Engineer: The target is CcmA, a protein involved in cell shape determination, from the Parcubacteria group. Where does the 89-residue minibinder sit on it?

Target sequence: METIVGPSVKVEGEFVSEGNIVIEGQVSGTVKTAKHLRVEEGAKINANVGAESALVSGEVHGNMKINSTLEMTPTAKIYGDVETKTIIVAAGAILHGRCLMDESEKGRKVKGKNEGYDEQTPNS

Starting binder sequence: GLKLKIIISYPDEEFKKLVEKEITQEGDDVIIIITDYSGKKPKRFILYFDNLEVAKELLKRGIKSINFMFKNSNGKTVTVTLELSEEDN

Here is the predicted structure of the unmutated complex.
């Protein structure tokens, strides 16, 4: 079953779904789905988000844990940390926070403490 | 006319006794507030929607109902279902 939070809907609380979620309106608190999350342009989420995959064109204030792929379109704005296996960031999208990638890359840390190259600063 | 049927579903009767619900409507604006007293602190969820606009959207998309599920810290879920209801002739 697909849940649609239309432009005329506001949700507050620990909102969950076993199916796909499409957000065109406003959600605050927590959003979790076992499947795909789509955040349309104009939507505003003030929530922590959990999903299998996500396509974001709207605004998210909170941390996102996406099991497979997070795609951010040019209008996407995410303020918070992202944990995902794969991230796709279109030109113009804003990610203000850290992006922690999948554990399949474990054993390698992002460090820039050798001489002669750019500093490395965590965002939070 | 075109209207939405509001259905609130609880996981069991004991949990239902620990939940307070309040539904208010002003014209097409509907506010559903559910307060869960089952934990150490009350937890609230709020569903605000335009009744007519949601009904139109469900018809346009060809879907009969939408479920909004709200989970507490113990894994108990309250589901609010907005279901299209057809006018009798």
């Amino acid at each position: 079953m697909e849940t649609i939070v239309g432009p005329s809907v506001k949700v507050e609380g620990e909102f969950v779904s076993e199916g796909n979620i499409v957000i065109e309106g406003q959600v605050s608190g927590t959003v979790k789905t076992a499947k795909h999350l789509r955040v349309e342009e104009g939507a505003k989420i003030n929530a922590n988000v959990g999903a299998e995959s996500a396509l974001v064109s709207g605004e998210v204030h909170g941390n996102m844990k996406i099991n497979s792929t997070l795609e951010m379109t040019p209008t996407a704005k995410i303020y918070g940390d992202v944990e995902t296996k794969t991230i796709i960031v279109a030109a113009g999208a804003i990610l203000h926070g850290r992006c922690l990638m999948d554990e399949s890359e474990k054993g390698r840390k992002v460090k820039g403490k050798n001489e002669g190259y750019d500093e490395q600063t965590p965002n939070s | 006319g075109l209207k939405l049927k509001i259905i609130i579903s609880y996981p069991d009767e004991e949990f239902k006794k620990l939940v307070e619900k309040e539904i208010t409507q002003e014209g097409d604006d509907v506010i559903i507030i559910i307060t869960d007293y089952s934990g150490k602190k009350p937890k609230r969820f709020i569903l605000y929607f335009d009744n007519l606009e949601v009904a139109k959207e469900l018809l346009k998309r060809g879907i009969k109902s939408i479920n909004f599920m709200f989970k507490n810290s113990n894994g108990k879920t309250v589901t609010v279902t907005l279901e299209l209801s057809e006018e009798d002739n």

Analyst: It sits on the strands near the target's N-terminus. Binder strand 4 pairs backbone to backbone with target S8, K10 and E12, and strand 5 with target E14 and V16. Binder helix 2 reaches target I4, S8 and E24. All structures and binding effects here are computed rather than measured.

Engineer: With the start as the parent sequence, what does D50A do?

Analyst: It is expected to hurt binding badly. Binder D50, in strand 4, shares a backbone hydrogen bond with target S8, and the variant cannot be placed reliably. Alanine could make that bond too, so the polar side chain may matter in itself.

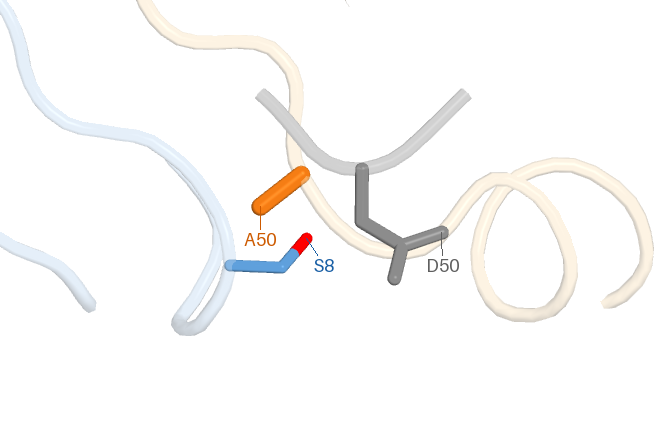
D50A is overlaid on the parent's pose by target S8, with the old side chain gray, the new one orange and target residues blue. Only one of the repeated predictions is pictured each time, with dashes for its possible hydrogen bonds; the text goes by what most predictions agree on, which may be fewer bonds.

Engineer: What about L47S with F70Y?

Analyst: The pair is predicted to diminish binding sharply. Binder L47 in strand 4 only grazes target V9, K10 and V11, while F70 in strand 5 rests against V11. No dependable pose emerges. Both edits put hydroxyls near nonpolar valines, and either could be responsible.

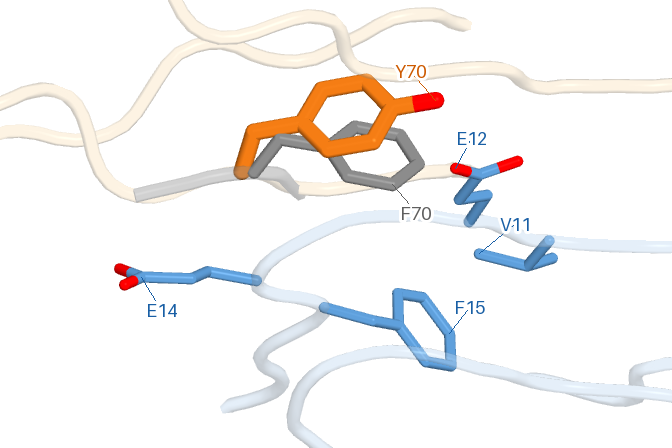
F70Y is overlaid on the parent's pose with target V11, E12, E14 and F15.

Engineer: And Y48F?

Analyst: This is expected to hurt greatly. Binder Y48 in strand 4 pairs with the backbone of target K10 and lies against that residue. Only a hydroxyl is removed, which suggests that it matters, but the variant's placement is uncertain and the contacts do not say why.

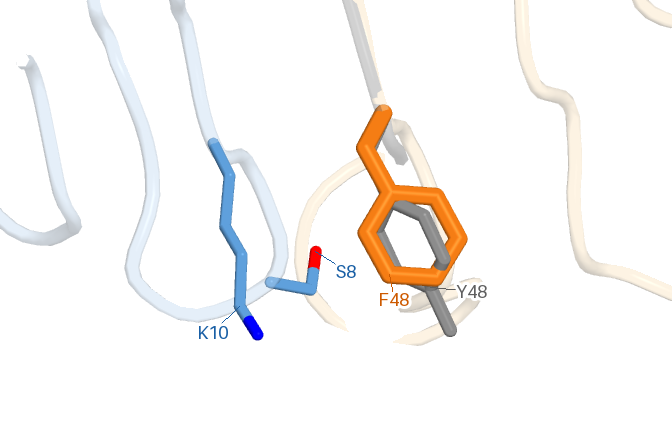
Y48F is overlaid on the parent's pose with target S8 and K10.

Engineer: How does F70I fare?

Analyst: Predicted binding is much diminished. Binder F70 leans on target V11, and with isoleucine no clear pose is found. A smaller, branched side chain probably cannot replace the flat ring, despite being nonpolar.

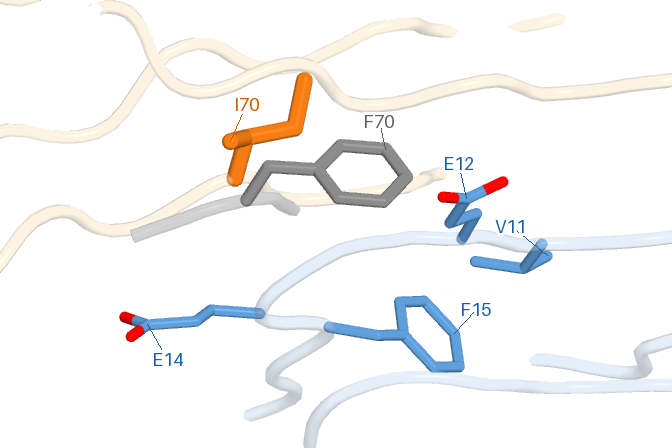
F70I is overlaid on the parent's pose with target V11, E12, E14 and F15.

Engineer: What if I66K and M69I come together?

Analyst: They are expected to hurt severely. In strand 5, binder I66 touches target T3, and M69 both pairs with and lies against target V16. The variant has no trustworthy placement. The added charge or the branching could be at fault.

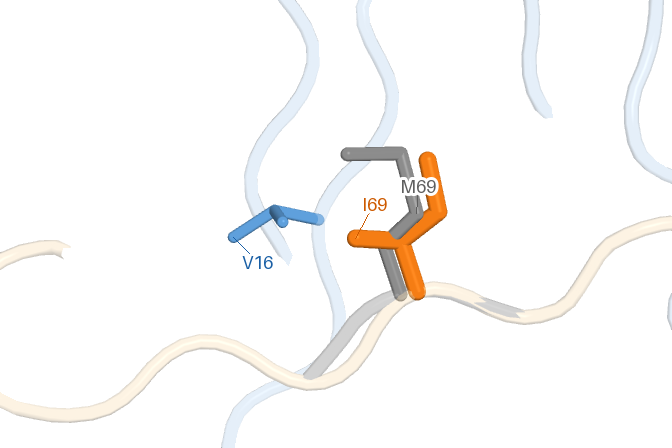
M69I is shown with target V16.

Engineer: What does N67A do?

Analyst: It is predicted to diminish binding. Binder N67 in strand 5 sits against target M1, and the variant's pose is unresolved. Alanine may offer too little reach or polarity there.

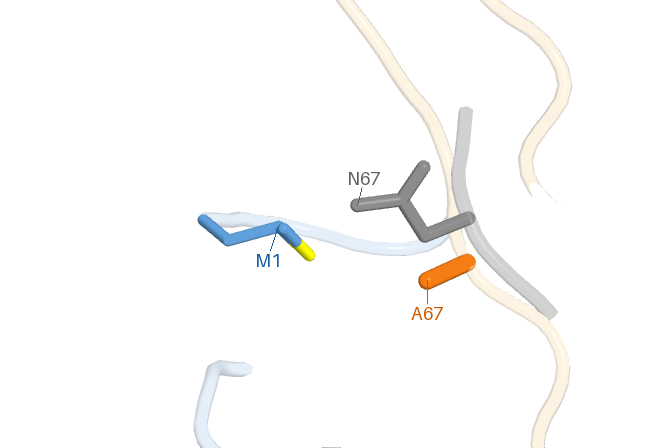
N67A is shown with target M1.

Engineer: And F49W?

Analyst: That is expected to hurt a great deal. Binder F49 in strand 4 covers target V9, and the larger indole may not fit, though there is no reliable pose to confirm it. The start remains the parent sequence.

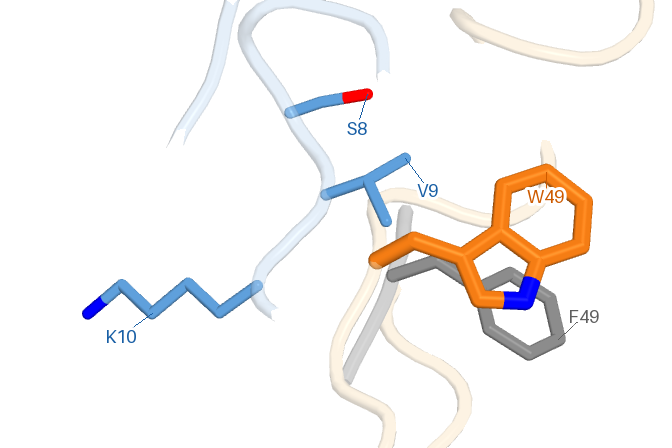
F49W is overlaid on the parent's pose with target S8, V9 and K10.

Engineer: How about E57N with I66T?

Analyst: Together they are predicted to boost binding greatly, and both enter the parent sequence. In helix 2, binder E57 has no stable contact, whereas N57 brushes target G6, P7 and E24. In strand 5, T66 trades isoleucine's packing against target T3 for a light touch on T3 and I4. Elsewhere, binder E53 gains a hydrogen bond to target S8, D50 swaps its backbone pairing with S8 for another hydrogen bond, and M69 reaches target S17.

Removing a negative charge near target E24 may ease repulsion, and threonine suits a partly exposed strand, but neither edit can take the credit alone.

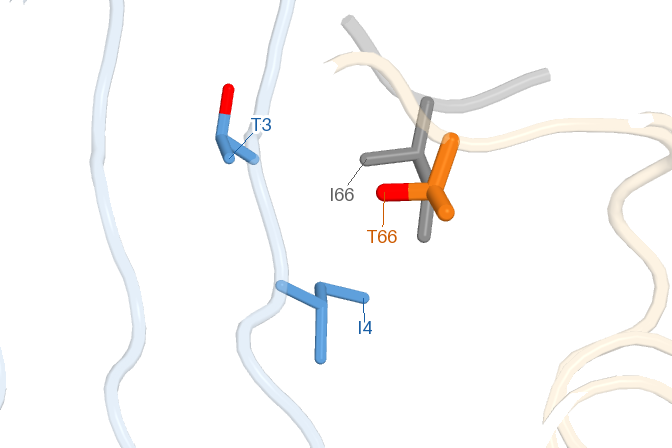
I66T is shown with target T3 and I4.

Engineer: From that parent sequence, what does K71H do?

Analyst: It is expected to hurt. Binder K71 in strand 5 forms a salt bridge with target E14. Histidine keeps the backbone pairing with E14 and the packing against E14 and V16, but offers a hydrogen bond in place of the bridge, so the positive charge likely matters. Binder E53 and M69 also lose some packing, although I63 gains contact with target I4.

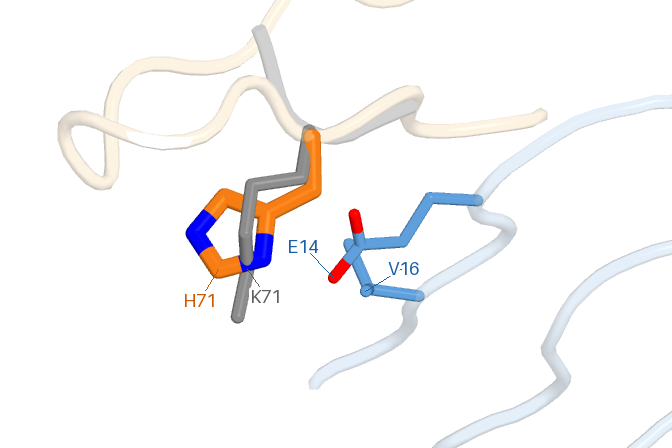
K71H is shown with target E14 and V16.

Engineer: And F49L with K71T?

Analyst: This variant is predicted to diminish binding steeply. Binder L49 only skims target S8 and V9, where phenylalanine sits snugly on V9. T71 keeps target V16 but loses every contact with E14. Strand 4 gains packing along target V11 to G13, yet binder D50 and E53 lose their hydrogen bonds to S8. Either smaller side chain may fall short of its partner.

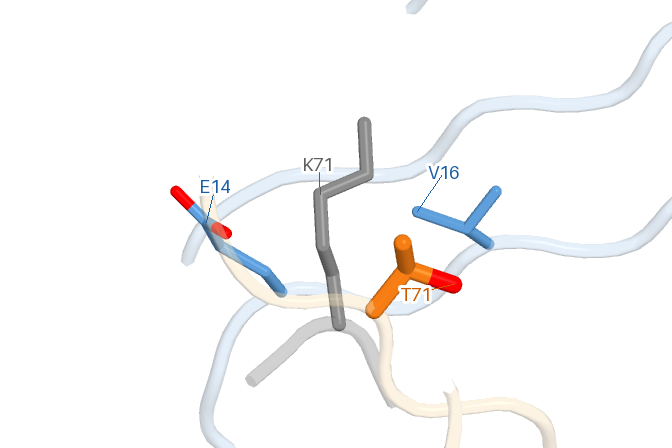
K71T is shown with target E14 and V16.

Engineer: What happens with D50N and E53F?

Analyst: They are expected to hurt considerably. Binder N50 keeps the hydrogen bond to target S8. F53 in helix 2 still touches S8 but cannot hydrogen bond to it, and binder M69 slips off target S17. The lost bond at position 53 is a plausible cause, though this variant does not isolate it.

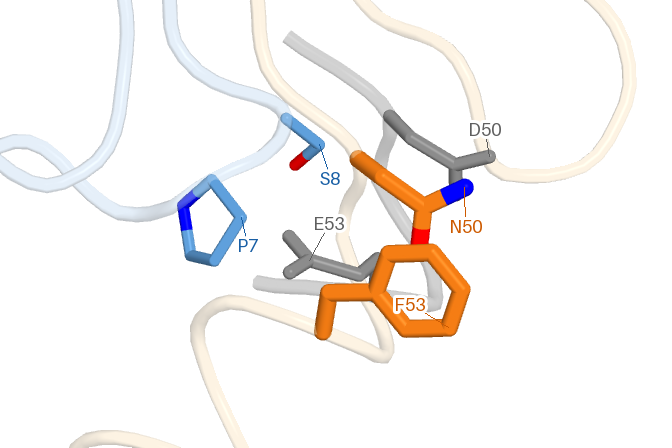
E53F and D50N are shown with target P7 and S8.

Engineer: How do I46W and M69L fare?

Analyst: Predicted binding is greatly diminished. Binder W46 in strand 4 keeps isoleucine's pairing and packing with target E12. L69 holds target V16 but loses S17, while binder L47 gains target V11. These modest shifts do not explain so large a drop.

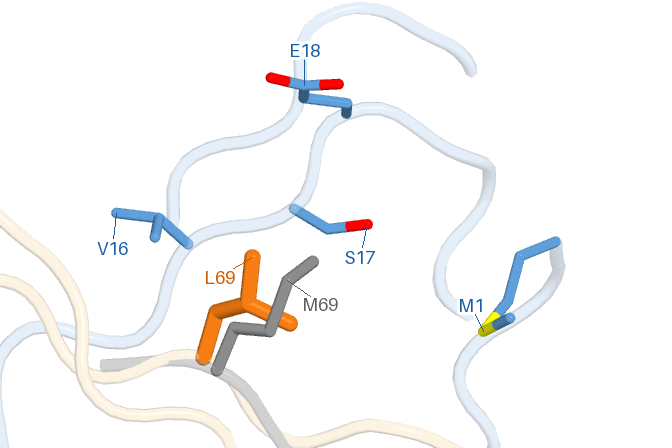
M69L is shown with target M1, V16, S17 and E18.

Engineer: What about F68Y?

Analyst: It is expected to help, and it joins the parent sequence. Binder F68 in strand 5 nestles among target T3, V5, V9, V11 and F15. Tyrosine retains these, adds I4 and hydrogen bonds to its backbone, while binder N67 gains a hydrogen bond to target T3. The ring apparently fills the nonpolar patch while its hydroxyl finds a partner at the rim.

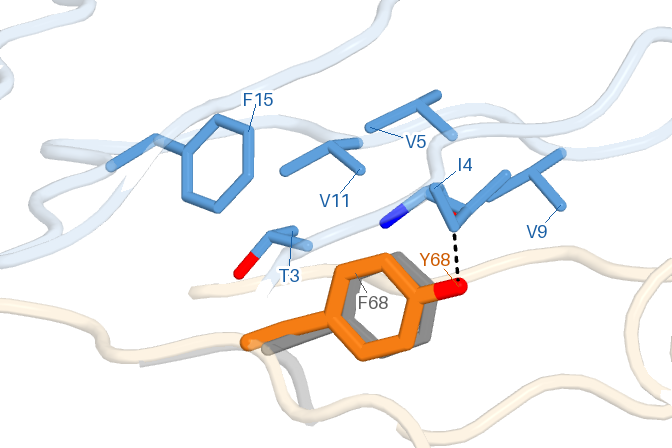
F68Y is shown with target T3, I4, V5, V9, V11 and F15.

Engineer: And E53I with Y68F?

Analyst: The combination is predicted to diminish binding heavily. Binder I53 touches target S8 without glutamate's hydrogen bond, and F68 loses target T3 and I4. Hydrogen bonds from binder N57, T66 and N67 to target E24, I4 and T3, respectively, also vanish. Undoing the tyrosine probably costs something, and a nonpolar residue at 53 may add to that.

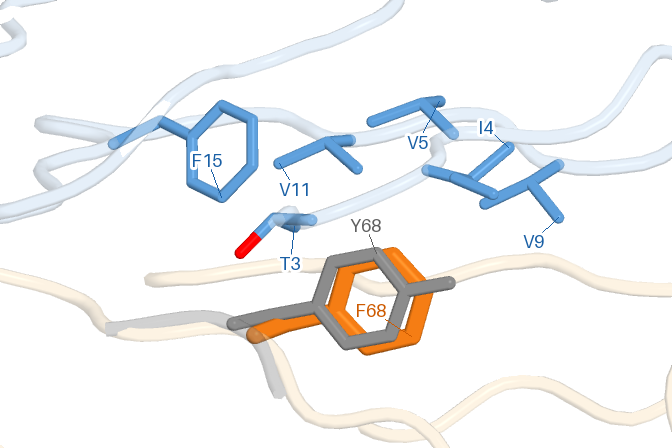
Y68F is shown with target T3, I4, V5, V9, V11 and F15.

Engineer: What does D50N do alone?

Analyst: Predicted binding is essentially unchanged, and the parent sequence keeps D50. Either residue makes the backbone hydrogen bond to target S8. Given the alanine result, polarity seems to count here more than charge. This also points to E53F as the likelier problem in the earlier pair.

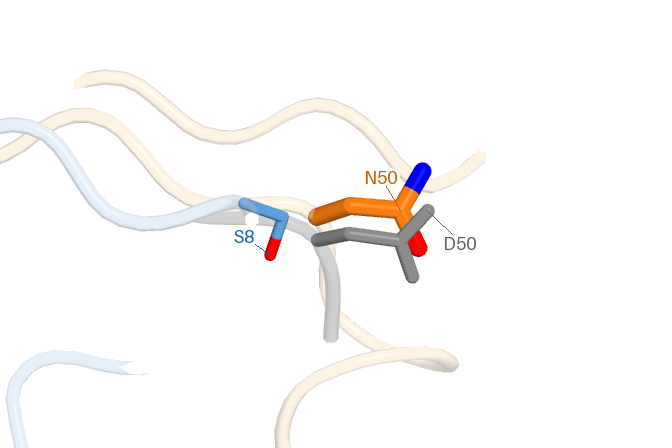
D50N is shown with target S8.

Engineer: And D28N?

Analyst: It is expected neither to help nor to hurt, and is not carried forward. Binder position 28 lies in a loop, where neither side chain makes lasting contact with the target.

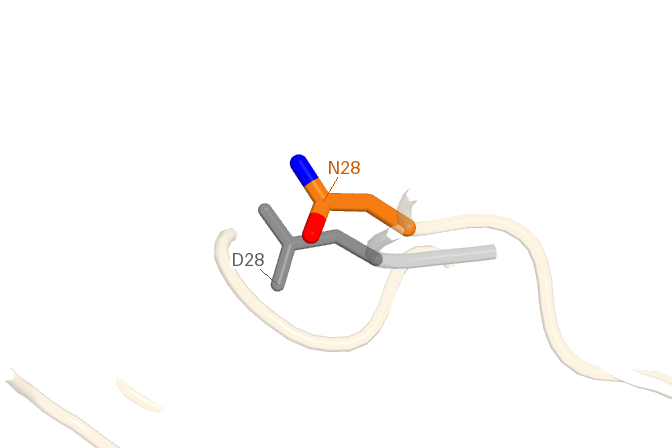
D28N is shown with no target residue near enough to draw.

Engineer: Which design comes out best overall?

Analyst: The one carrying E57N, I66T and F68Y, which is predicted to bind far better than the start and has a confidently modelled interface.

Final binder sequence: GLKLKIIISYPDEEFKKLVEKEITQEGDDVIIIITDYSGKKPKRFILYFDNLEVAKNLLKRGIKSTNYMFKNSNGKTVTVTLELSEEDN

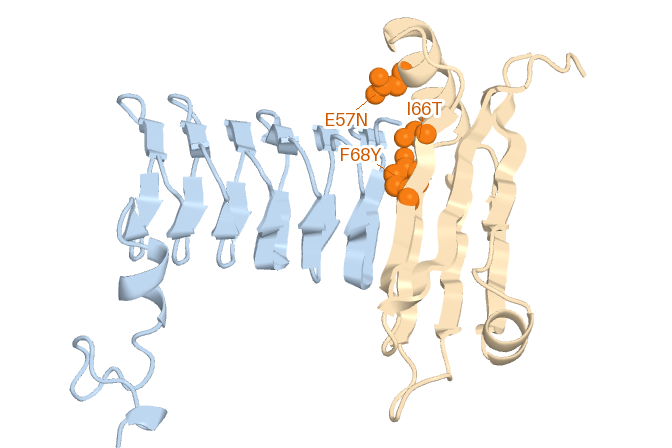
The final complex shows the target in pale blue, the binder in pale orange and the side chains changed from the start as orange spheres.

Engineer: So what does this target want from a binder?

Analyst: The predictions favor backbone pairing from binder I46 and Y48 to target E12 and K10, and from binder M69 and K71 to target V16 and E14. They favor tyrosine at 68 on the nonpolar patch, phenylalanines at 49 and 70 against target V9 and V11, tyrosine at 48, and lysine at 71 opposite target E14.

Around that core they prefer polar binder residues: aspartate or asparagine at 50 and glutamate at 53 by target S8, N57 and R61 by target E24, and T66 and N67 along target E2 to I4. They disfavor alanine at 50 or 67, reshaping the rings at 49 and 70, and losing the charge at 71. Nonpolar residues at 53 and replacements for I46 or M69 also look risky, though that evidence comes only from paired edits.